Q: The target is a response regulator from Pseudomonas, and the binder is an antibody Fv, each chain numbered sequentially from its first residue.

Target sequence: MENTLVLIIEDEPSLREFLVTLVEDIGGCAVAVDTVDAGLSLLPGQPWNLLVTDVNTPGRGDGWDVAWAAYKQDATLPVLVTSGGNGDLNGTLPPTALFVSKPWSLEQMTALLESRLCRTDAERQHAFQAPEA

Starting antibody, the first reference: VH: DVQLQESGPSLVKPSQTLSLTCSVTGDTSRTDLWSWIRKFPGNRLEYMGYVDYDGDPYYNPSLKSRISITRDTSKNQYYLDLNSVTTEDTATYYCANEVMDYWGQGTLVTVSA VL: DIVLTQSPATLSVTPGNSVSLSCRASQSVLKLLHWYQQKSHESPRLLIKAGSIRVSGIPSRFSGSGSGTDFTLSINSVETEDFGMYFCQQQFDLPWTFGGGTKLEIK

A model of the two together, with the target as the first chain:
Amino acid sequence: MENTLVLIIEDEPSLREFLVTLVEDIGGCAVAVDTVDAGLSLLPGQPWNLLVTDVNTPGRGDGWDVAWAAYKQDATLPVLVTSGGNGDLNGTLPPTALFVSKPWSLEQMTALLESRLCRTDAERQHAFQAPEA
Amino acid sequence: DVQLQESGPSLVKPSQTLSLTCSVTGDTSRTDLWSWIRKFPGNRLEYMGYVDYDGDPYYNPSLKSRISITRDTSKNQYYLDLNSVTTEDTATYYCANEVMDYWGQGTLVTVSA
Amino acid sequence: DIVLTQSPATLSVTPGNSVSLSCRASQSVLKLLHWYQQKSHESPRLLIKAGSIRVSGIPSRFSGSGSGTDFTLSINSVETEDFGMYFCQQQFDLPWTFGGGTKLEIK
Repeated sequence: MENTLVLIIEDEPSLREFLVTLVEDIGGCAVAVDTVDAGLSLLPGQPWNLLVTDVNTPGRGDGWDVAWAAYKQDATLPVLVTSGGNGDLNGTLPPTALFVSKPWSLEQMTALLESRLCRTDAERQHAFQAPEA
Repeated sequence: DVQLQESGPSLVKPSQTLSLTCSVTGDTSRTDLWSWIRKFPGNRLEYMGYVDYDGDPYYNPSLKSRISITRDTSKNQYYLDLNSVTTEDTATYYCANEVMDYWGQGTLVTVSA
Repeated sequence: DIVLTQSPATLSVTPGNSVSLSCRASQSVLKLLHWYQQKSHESPRLLIKAGSIRVSGIPSRFSGSGSGTDFTLSINSVETEDFGMYFCQQQFDLPWTFGGGTKLEIK
């Protein structure tokens, strides 16, 4: 996971620090902010390899907004959207986004981080393809 | 990999509009924003602004009333217009991709009567 | 605007020696600071992104460190091809800004 840059949006300080530690433990570099509004302002101009966002943070925007903004900017940037709720908006997420319900385990989140970062370079070379039946 | 190349006049008279084109080739399948940067005599770099994938621009406030950045997606070309130039606008002008790891070769524009 | 102050303005070094170049930001830019090299008559070349991530193809003698307001570019065992200008740049807050540069020259 060397040479990867991850944007983390999480308003709960302990969880935010935990996510940063997870990214660093797998060899990535993390930039973490506490609101979606701050995350939206940082999206342009950065070589992001993964976006991890909570759904609800203080301010105007939400995790769905930043997931769609990321997709419009770079259709190959993977996104993990987390919430204490469920993924009942699954049909409205961009193709690059996965929903992850809280609480998630260390093992679950580590596997998701590794899976999304390992695929980033290959998928940035090619457009997403629909799954075959 | 992308290649960027700036083109346009090398000499512009004061009060005129400086107009430059950035032509982009290579893998442009990803939607990105494209930037203009200039380097003054004396090695000072100034970020001028960008145009994004929707055609919406950002302009450095120091230039906002004089600058326009636009795109033609069908030609993979990106345009800089700087109005009402003075000799202080003499600089080498570059275009660059979103993360600024690909730059054009630069074009020197001199503003002189 | 976020001001980036680079020091020293000029650094004279004998090839084979190691050097460190400083960049200080007027406010925190988190890790969103990048380092460029520019040789005469060339375009800037990105060396280090996000404070410490070396770009593919950049020699391992280049490294970056720091976060917040204080950043360092280190070159271990300077080679003759390394002489030129070095700029830091922040992409944390618009307008994105560059430092004034450090000229690395042969002693």

All structures and outcomes discussed here are computed, not measured: they are likely, but unverified, predictions from a structural model. The first candidate makes two changes: heavy R30H in CDR-H1 and light F92L in CDR-L3. How does it compare with the reference?

A: It ranks far lower, so the reference stays. In the reference, heavy Arg30 sits near target Arg124, a like charge, while light Phe92 packs against target Leu42. The model finds no reliable placement for the changed antibody, so there are no new contacts to read. The contacts therefore can't explain the drop, and it can't be assigned to either change.

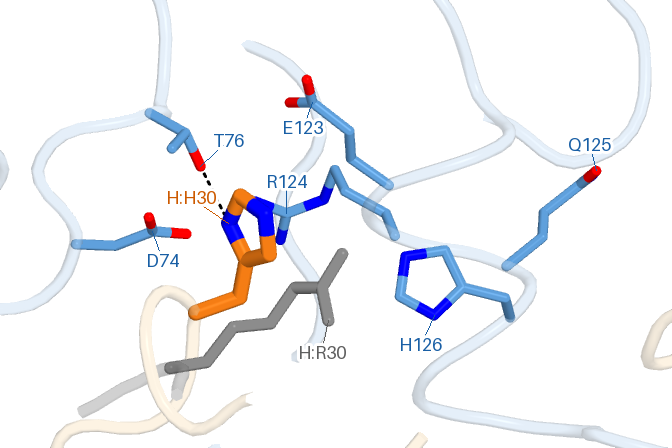
Heavy R30H in close-up, old side chain gray, new one orange and target residues blue, including Asp74, Arg124 and Gln125. Each close-up shows one of several predicted models, with close polar atoms joined by dashes; the text follows the consensus of the predictions, so the two can differ.

Q: Next, a single change in CDR-H3: heavy E98A. What does it do?

A: The candidate ranks higher and becomes the new reference, so Ala98 is carried forward. Glu98 had used its side chain to hydrogen-bond to the backbone of target Gly45 and to target Gln73. Ala98 makes only slight contact with Gly45. Heavy Asp32, in CDR-H1, now hydrogen-bonds to both of those target residues instead. Some light-chain contacts go: Lys31 loses a hydrogen bond to the backbone of Ala30, and Trp96 loses its packing on Pro44 and Gly45. Glu98 seems dispensable here, perhaps because Asp32 can take over its hydrogen bonds.

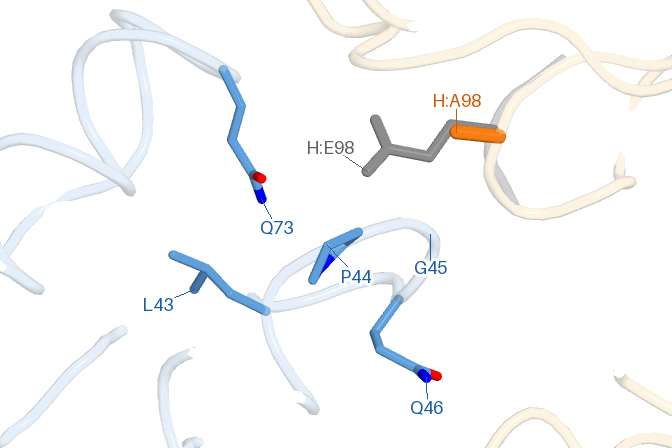
Heavy E98A beside target Gly45 and Gln73.

Q: On the light chain, CDR-L1 has a lysine at position 31. What about light K31P?

A: This change is predicted to destabilize the complex strongly, and the reference is unchanged. Lys31 forms a salt bridge with target Glu24. Pro31 packs on target Val31 instead, and light Trp96 regains contact with Pro44, but neither seems to compensate. Proline has no charge to offer Glu24, which probably accounts for at least part of the loss.

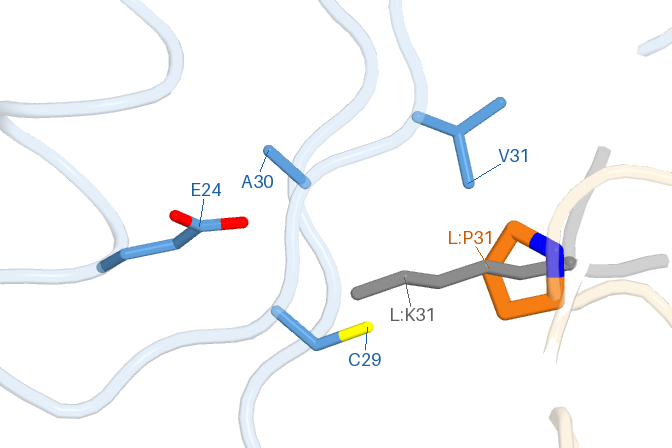
Light K31P near target Glu24, Ala30 and Val31.

Q: Now three changes at once: heavy D32Q in CDR-H1, light L30R in CDR-L1 and light I53P in CDR-L2?

A: Together they are expected to hurt badly, and none is kept. Asp32 had hydrogen-bonded through its side chain to Gln73 and to the backbone of Gly45; Gln32 still packs on Gln73 but hydrogen-bonds to it only backbone to backbone. Light Leu30 had packed on target Val31, whereas Arg30 hydrogen-bonds to the backbone of Ala32. Light Ile53 had covered target Asn3, Leu5 and Cys29, and Pro53 barely reaches Asn3. Heavy Arg30, Leu33 and Tyr50 pick up new packing on Thr76, Gln73 and Pro44 respectively. The loss of greasy contact at light 53 may contribute, but the three changes can't be separated.

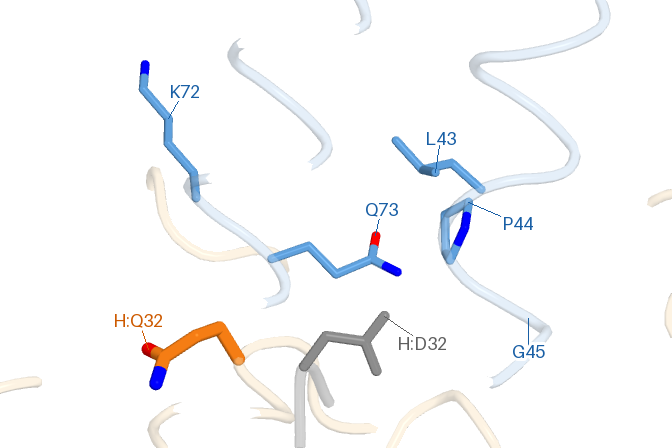
Heavy D32Q near target Gly45, Lys72 and Gln73.

Q: Another light-chain trio: L30G and L32N in CDR-L1, with R54L in CDR-L2?

A: The predicted effect is strongly negative, and the reference stands. Leu30 packs on target Val31, and Leu32 on Val31, Leu42 and Gln46; Arg54 only brushes Asn3. With all three replaced, the model no longer settles on a placement it trusts. Glycine and asparagine offer far less hydrophobic surface than the two leucines, which may matter, though no single change can be blamed.

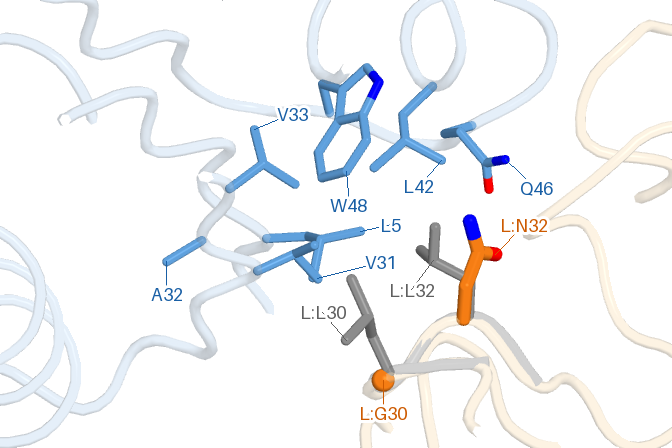
Light L30G and L32N, laid onto the earlier design's pose, near target Val31, Leu42 and Gln46.

Q: What if light Ile53, in CDR-L2, is replaced by leucine: light I53L?

A: The ranking is about level, so the reference keeps Ile53. Leu53 packs on the same three target residues, Asn3, Leu5 and Cys29. Two hydrogen bonds appear, one from the light Lys31 side chain to the backbone of Ala30 and one from the light Arg54 backbone to Asn3. The two side chains are alike in size and greasiness, which fits the lack of any real difference.

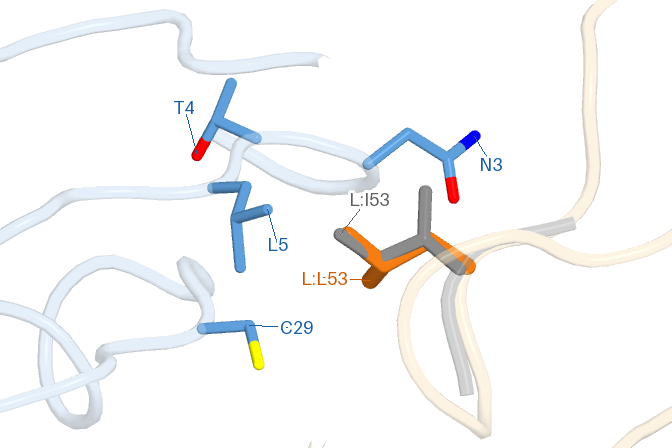
Light I53L against target Asn3, Leu5 and Cys29.

Q: And light I53L again, this time paired with light Q91G in CDR-L3?

A: The pair ranks higher and becomes the new reference, carrying both Leu53 and Gly91. Leu53 keeps its packing on Asn3, Leu5 and Cys29. At position 91 the glutamine's side-chain hydrogen bond to the backbone of Gly45 disappears, while the backbone hydrogen bond to Gln46 remains. Elsewhere on the light chain, Leu32 now packs on target Trp48, His34 hydrogen-bonds to Gln46 and Trp96 packs on Pro44. Since I53L alone made no clear difference, the gain points to Q91G, either by itself or in company with Leu53.

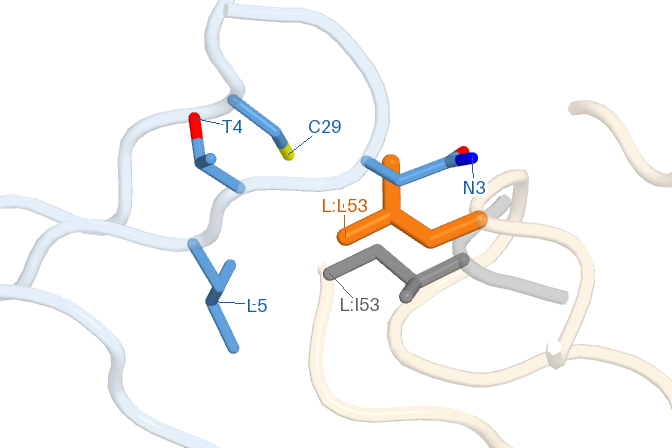
Light I53L, from the pair with Q91G, against target Asn3, Leu5 and Cys29.

Q: Two aromatic side chains on the light chain: L30W in CDR-L1 and L53Y in CDR-L2?

A: This candidate ranks far lower, leaving the reference in place. Trp30 still packs on target Val31, as Leu30 did. Tyr53 holds on to Asn3 and Cys29 but loses Leu5. The antibody also shifts on the target, and light Leu32 gives up Leu42. Larger side chains may fit poorly here, but the pair doesn't show which one does the damage.

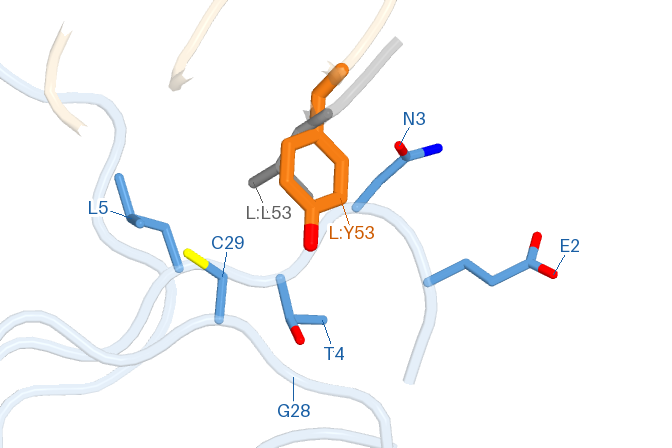
Light L53Y near target Asn3, Leu5 and Cys29.

Q: Light L30W again, now with heavy Y53V in CDR-H2?

A: The modelled interaction gets much weaker, and neither change is adopted. Oddly, the listed contacts look adequate: Val53 still packs on target Lys72, as Tyr53 did, and Trp30 packs on Val31 and Val33. There are even additions, with heavy Asp54 forming a salt bridge to Lys72, heavy Leu33 packing on Gln73 and the light Lys49 side chain hydrogen-bonding to the backbone of Asn3. The pose shifts again, but the contacts don't explain the size of the drop. Trp30 is common to this pair and the previous one, which raises suspicion without settling the matter.

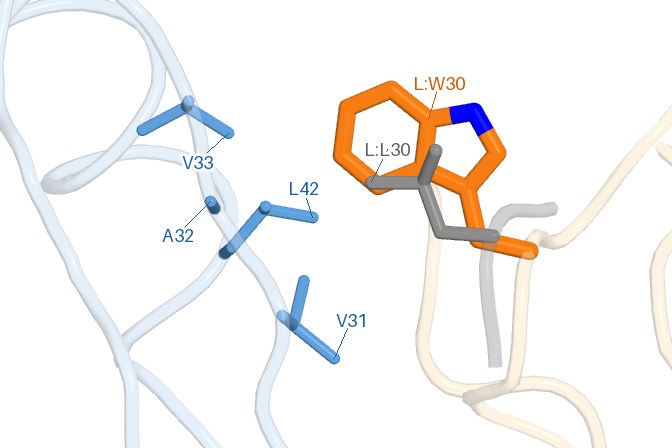
Light L30W near target Val31, Val33 and Leu42.

Q: Back to CDR-H1, with two neighbours changed together: heavy D32M and heavy L33I?

A: There is no clear change, and the reference stays. In the current reference, Asp32 barely meets Gln73 and Leu33 barely meets Gly45. Met32 packs on Lys72 and Gln73 and adds a backbone-to-backbone hydrogen bond with Gln73, while Ile33 packs on Pro44 and Gln73. Heavy Ser29 also gains a backbone-to-backbone hydrogen bond with Ala75. Against that, light Leu30 loses Val31 and light Leu32 loses Trp48. Gains on the heavy chain may be offset by these losses on the light chain.

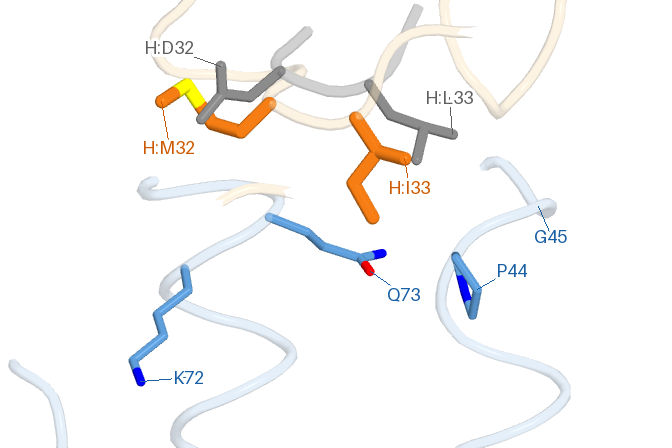
Heavy D32M and L33I near target Pro44, Lys72 and Gln73.

Q: How about heavy Y53F in CDR-H2 with light L53R in CDR-L2?

A: The predicted effect is negative, and large; both changes are dropped. Heavy Phe53 packs on Lys72 just as Tyr53 did. Light Arg53 keeps Asn3 but loses Leu5 and Cys29, which Leu53 had covered. New packing by heavy Leu33 on Gln73 and heavy Val99 on Gly45 doesn't rescue the candidate. A charged side chain suits a greasy patch poorly, so Arg53 is the likelier culprit, though Phe53 isn't cleared.

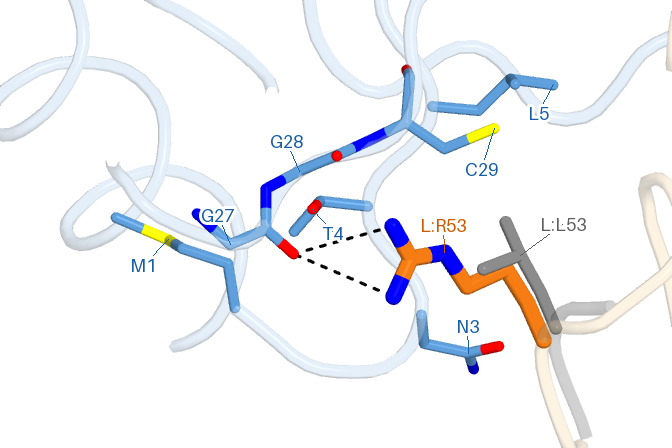
Light L53R near target Asn3, Leu5 and Cys29.

Q: A single change in CDR-H3: heavy V99P?

A: It ranks level with the reference, which keeps Val99. Both side chains pack on target Gln46 and Pro47. Heavy Ala98 now packs on Gly45, and the light Arg54 backbone gains a hydrogen bond to Asn3, without a visible benefit. Valine and proline are both compact and nonpolar, which probably makes them interchangeable here.

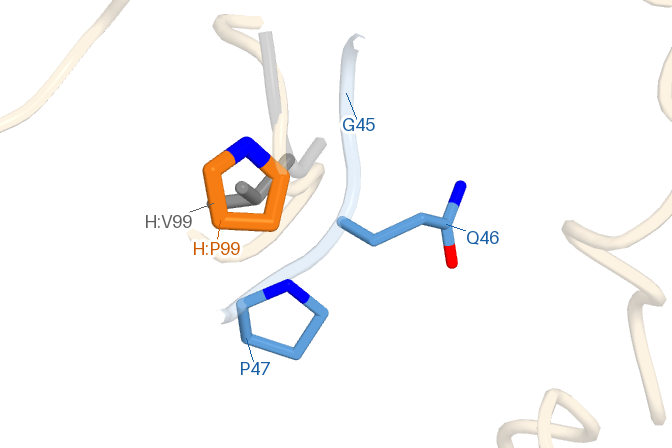
Heavy V99P against target Gly45, Gln46 and Pro47.

Q: Next door in CDR-H3, heavy A98L, together with light L30P in CDR-L1?

A: The complex is predicted to be strongly destabilized, and the reference holds. Heavy Leu98 packs on Gln73, where Ala98 had only touched Gly45. Light Pro30 has no lasting contact with the target, so Leu30's packing on Val31 is gone. Two new light-chain hydrogen bonds, from the Lys49 side chain to the backbone of Pro47 and from the Arg54 backbone to Asn3, don't make up for it. Losing hydrophobic contact at light 30 may be part of the story, but Leu98 could share the blame.

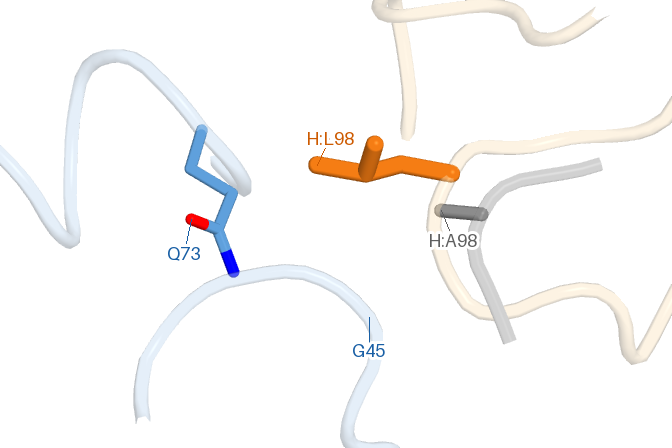
Heavy A98L near target Gly45 and Gln73.

Q: Heavy Asp32 once more, in CDR-H1, this time keeping the charge: heavy D32E?

A: The ranking hardly moves, so Asp32 remains in the reference. Glu32 packs on Gln73 and forms a backbone-to-backbone hydrogen bond with it, where Asp32 made only light contact. Heavy Leu33 also packs on Gln73, and heavy Val99 on Gly45. The added contacts bring no predicted gain, and the contacts alone don't say why.

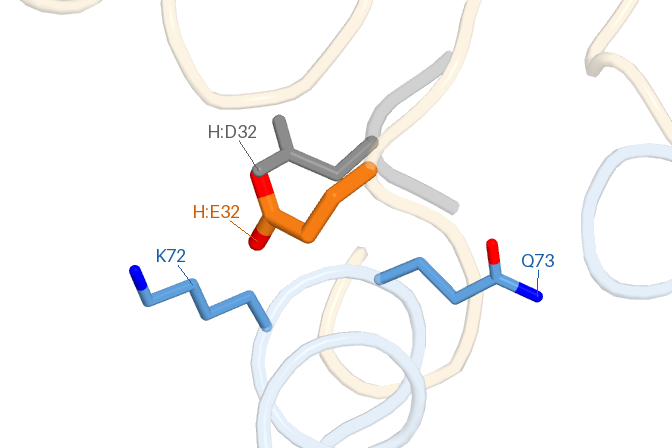
Heavy D32E near target Lys72 and Gln73.

Q: What happens when the neighbouring leucine is trimmed: heavy L33A, in CDR-H1?

A: It is expected to hurt, and the reference keeps Leu33. Leu33 had only a light touch on Gly45, and Ala33 has no steady contact at all. Light Leu30 also loses its packing on Val31, while the light Arg54 backbone gains a hydrogen bond to Asn3. The smaller side chain offers less hydrophobic surface, a reasonable partial explanation.

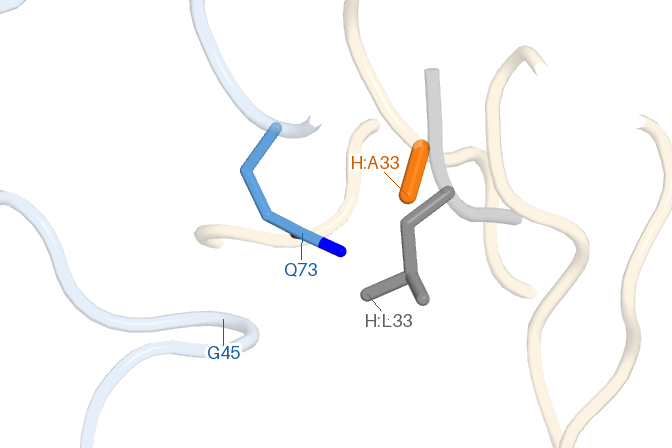
Heavy L33A near target Gly45 and Gln73.

Q: Three changes together: heavy D32G in CDR-H1, heavy D101Q in CDR-H3 and light H34L in CDR-L1?

A: The trio is predicted to stabilize the complex, and all three changes enter the new reference. Heavy Gly32 only grazes Lys72 and Gln73, and Gln101 grazes Pro47, where Asp101 had no steady contact. Light Leu34 packs on Gln46 in place of His34's hydrogen bond. On the heavy chain, Arg30 now forms a salt bridge with Asp74, Asp54 forms one with Lys72, and Tyr53 packs on Ala69. Light Leu30's packing on Val31 and Gly91's backbone hydrogen bond to Gln46 are lost. The new pairings of opposite charge may help, but the credit belongs to the trio as a whole.

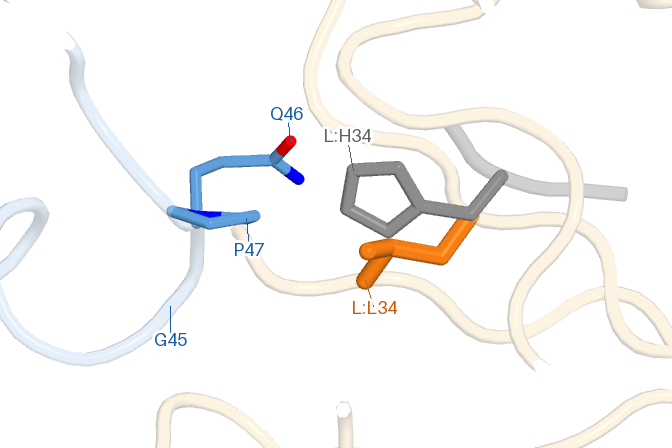
Light H34L near target Gly45, Gln46 and Pro47.

Q: And heavy D27I, near the start of CDR-H1?

A: It makes no real difference, so the reference keeps Asp27. Asp27 barely touches target Gln125, and Ile27 has no steady contact. Heavy Thr31 gains packing on Lys72, while heavy Arg30 loses its salt bridge with Asp74. Asp27's own contact is so slight that giving it up probably costs little.

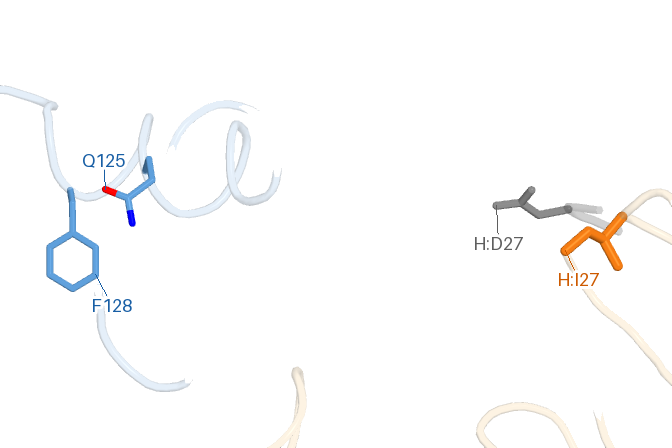
Heavy D27I near target Gln125 and Phe128.

Q: Which design is the overall best, then?

A: It is the reference built from heavy E98A, D32G and D101Q with light I53L, Q91G and H34L. It ranks far higher than the starting antibody, and its interface is modelled with confidence.

Final antibody: VH: DVQLQESGPSLVKPSQTLSLTCSVTGDTSRTGLWSWIRKFPGNRLEYMGYVDYDGDPYYNPSLKSRISITRDTSKNQYYLDLNSVTTEDTATYYCANAVMQYWGQGTLVTVSA VL: DIVLTQSPATLSVTPGNSVSLSCRASQSVLKLLLWYQQKSHESPRLLIKAGSLRVSGIPSRFSGSGSGTDFTLSINSVETEDFGMYFCQQGFDLPWTFGGGTKLEIK

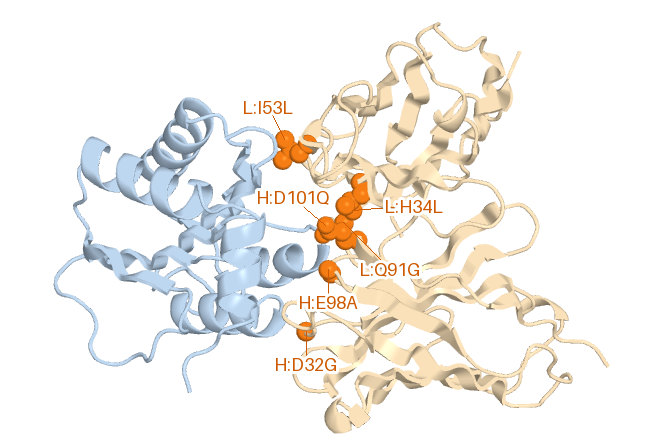
The whole final complex, target pale blue and antibody pale orange, with the side chains that differ from the start as orange spheres.

Q: What does this target want from a binder?

A: The predictions favor a greasy light-chain surface against target Asn3, Leu5, Cys29, Val31 and Leu42. At light 53, leucine and isoleucine serve equally well; proline, tyrosine and arginine appear only in candidates that rank far lower, always with other changes. Leucine is the safer choice at light 30 and 32, and phenylalanine at light 92, though their replacements were never tested alone. Light Lys31 is worth keeping, since proline there, on its own, is predicted to be very damaging.

Around Pro44 to Pro47, compact side chains do well. Alanine is favored over glutamate at heavy 98, and valine or proline suits heavy 99. Heavy 33 favors leucine over alanine, with isoleucine tolerated alongside D32M. Glycine at light 91 looks favorable, while leucine at light 34 is supported only as part of a trio.

Near Lys72 and Asp74, opposite charges are a sensible match: heavy Asp54 and Arg30 fill those roles in the final model. Yet losing the Arg30 salt bridge in the D27I candidate cost nothing visible, so it may not be essential. Heavy 32 looks fairly forgiving, though glutamine there appears only in a trio that ranks far lower. An aromatic residue at heavy 53 is reasonable but not proven necessary. What the predictions warn against most is putting charge, or a poorly fitting side chain, where the light chain meets the greasy patch, and counting contacts as though more always meant better.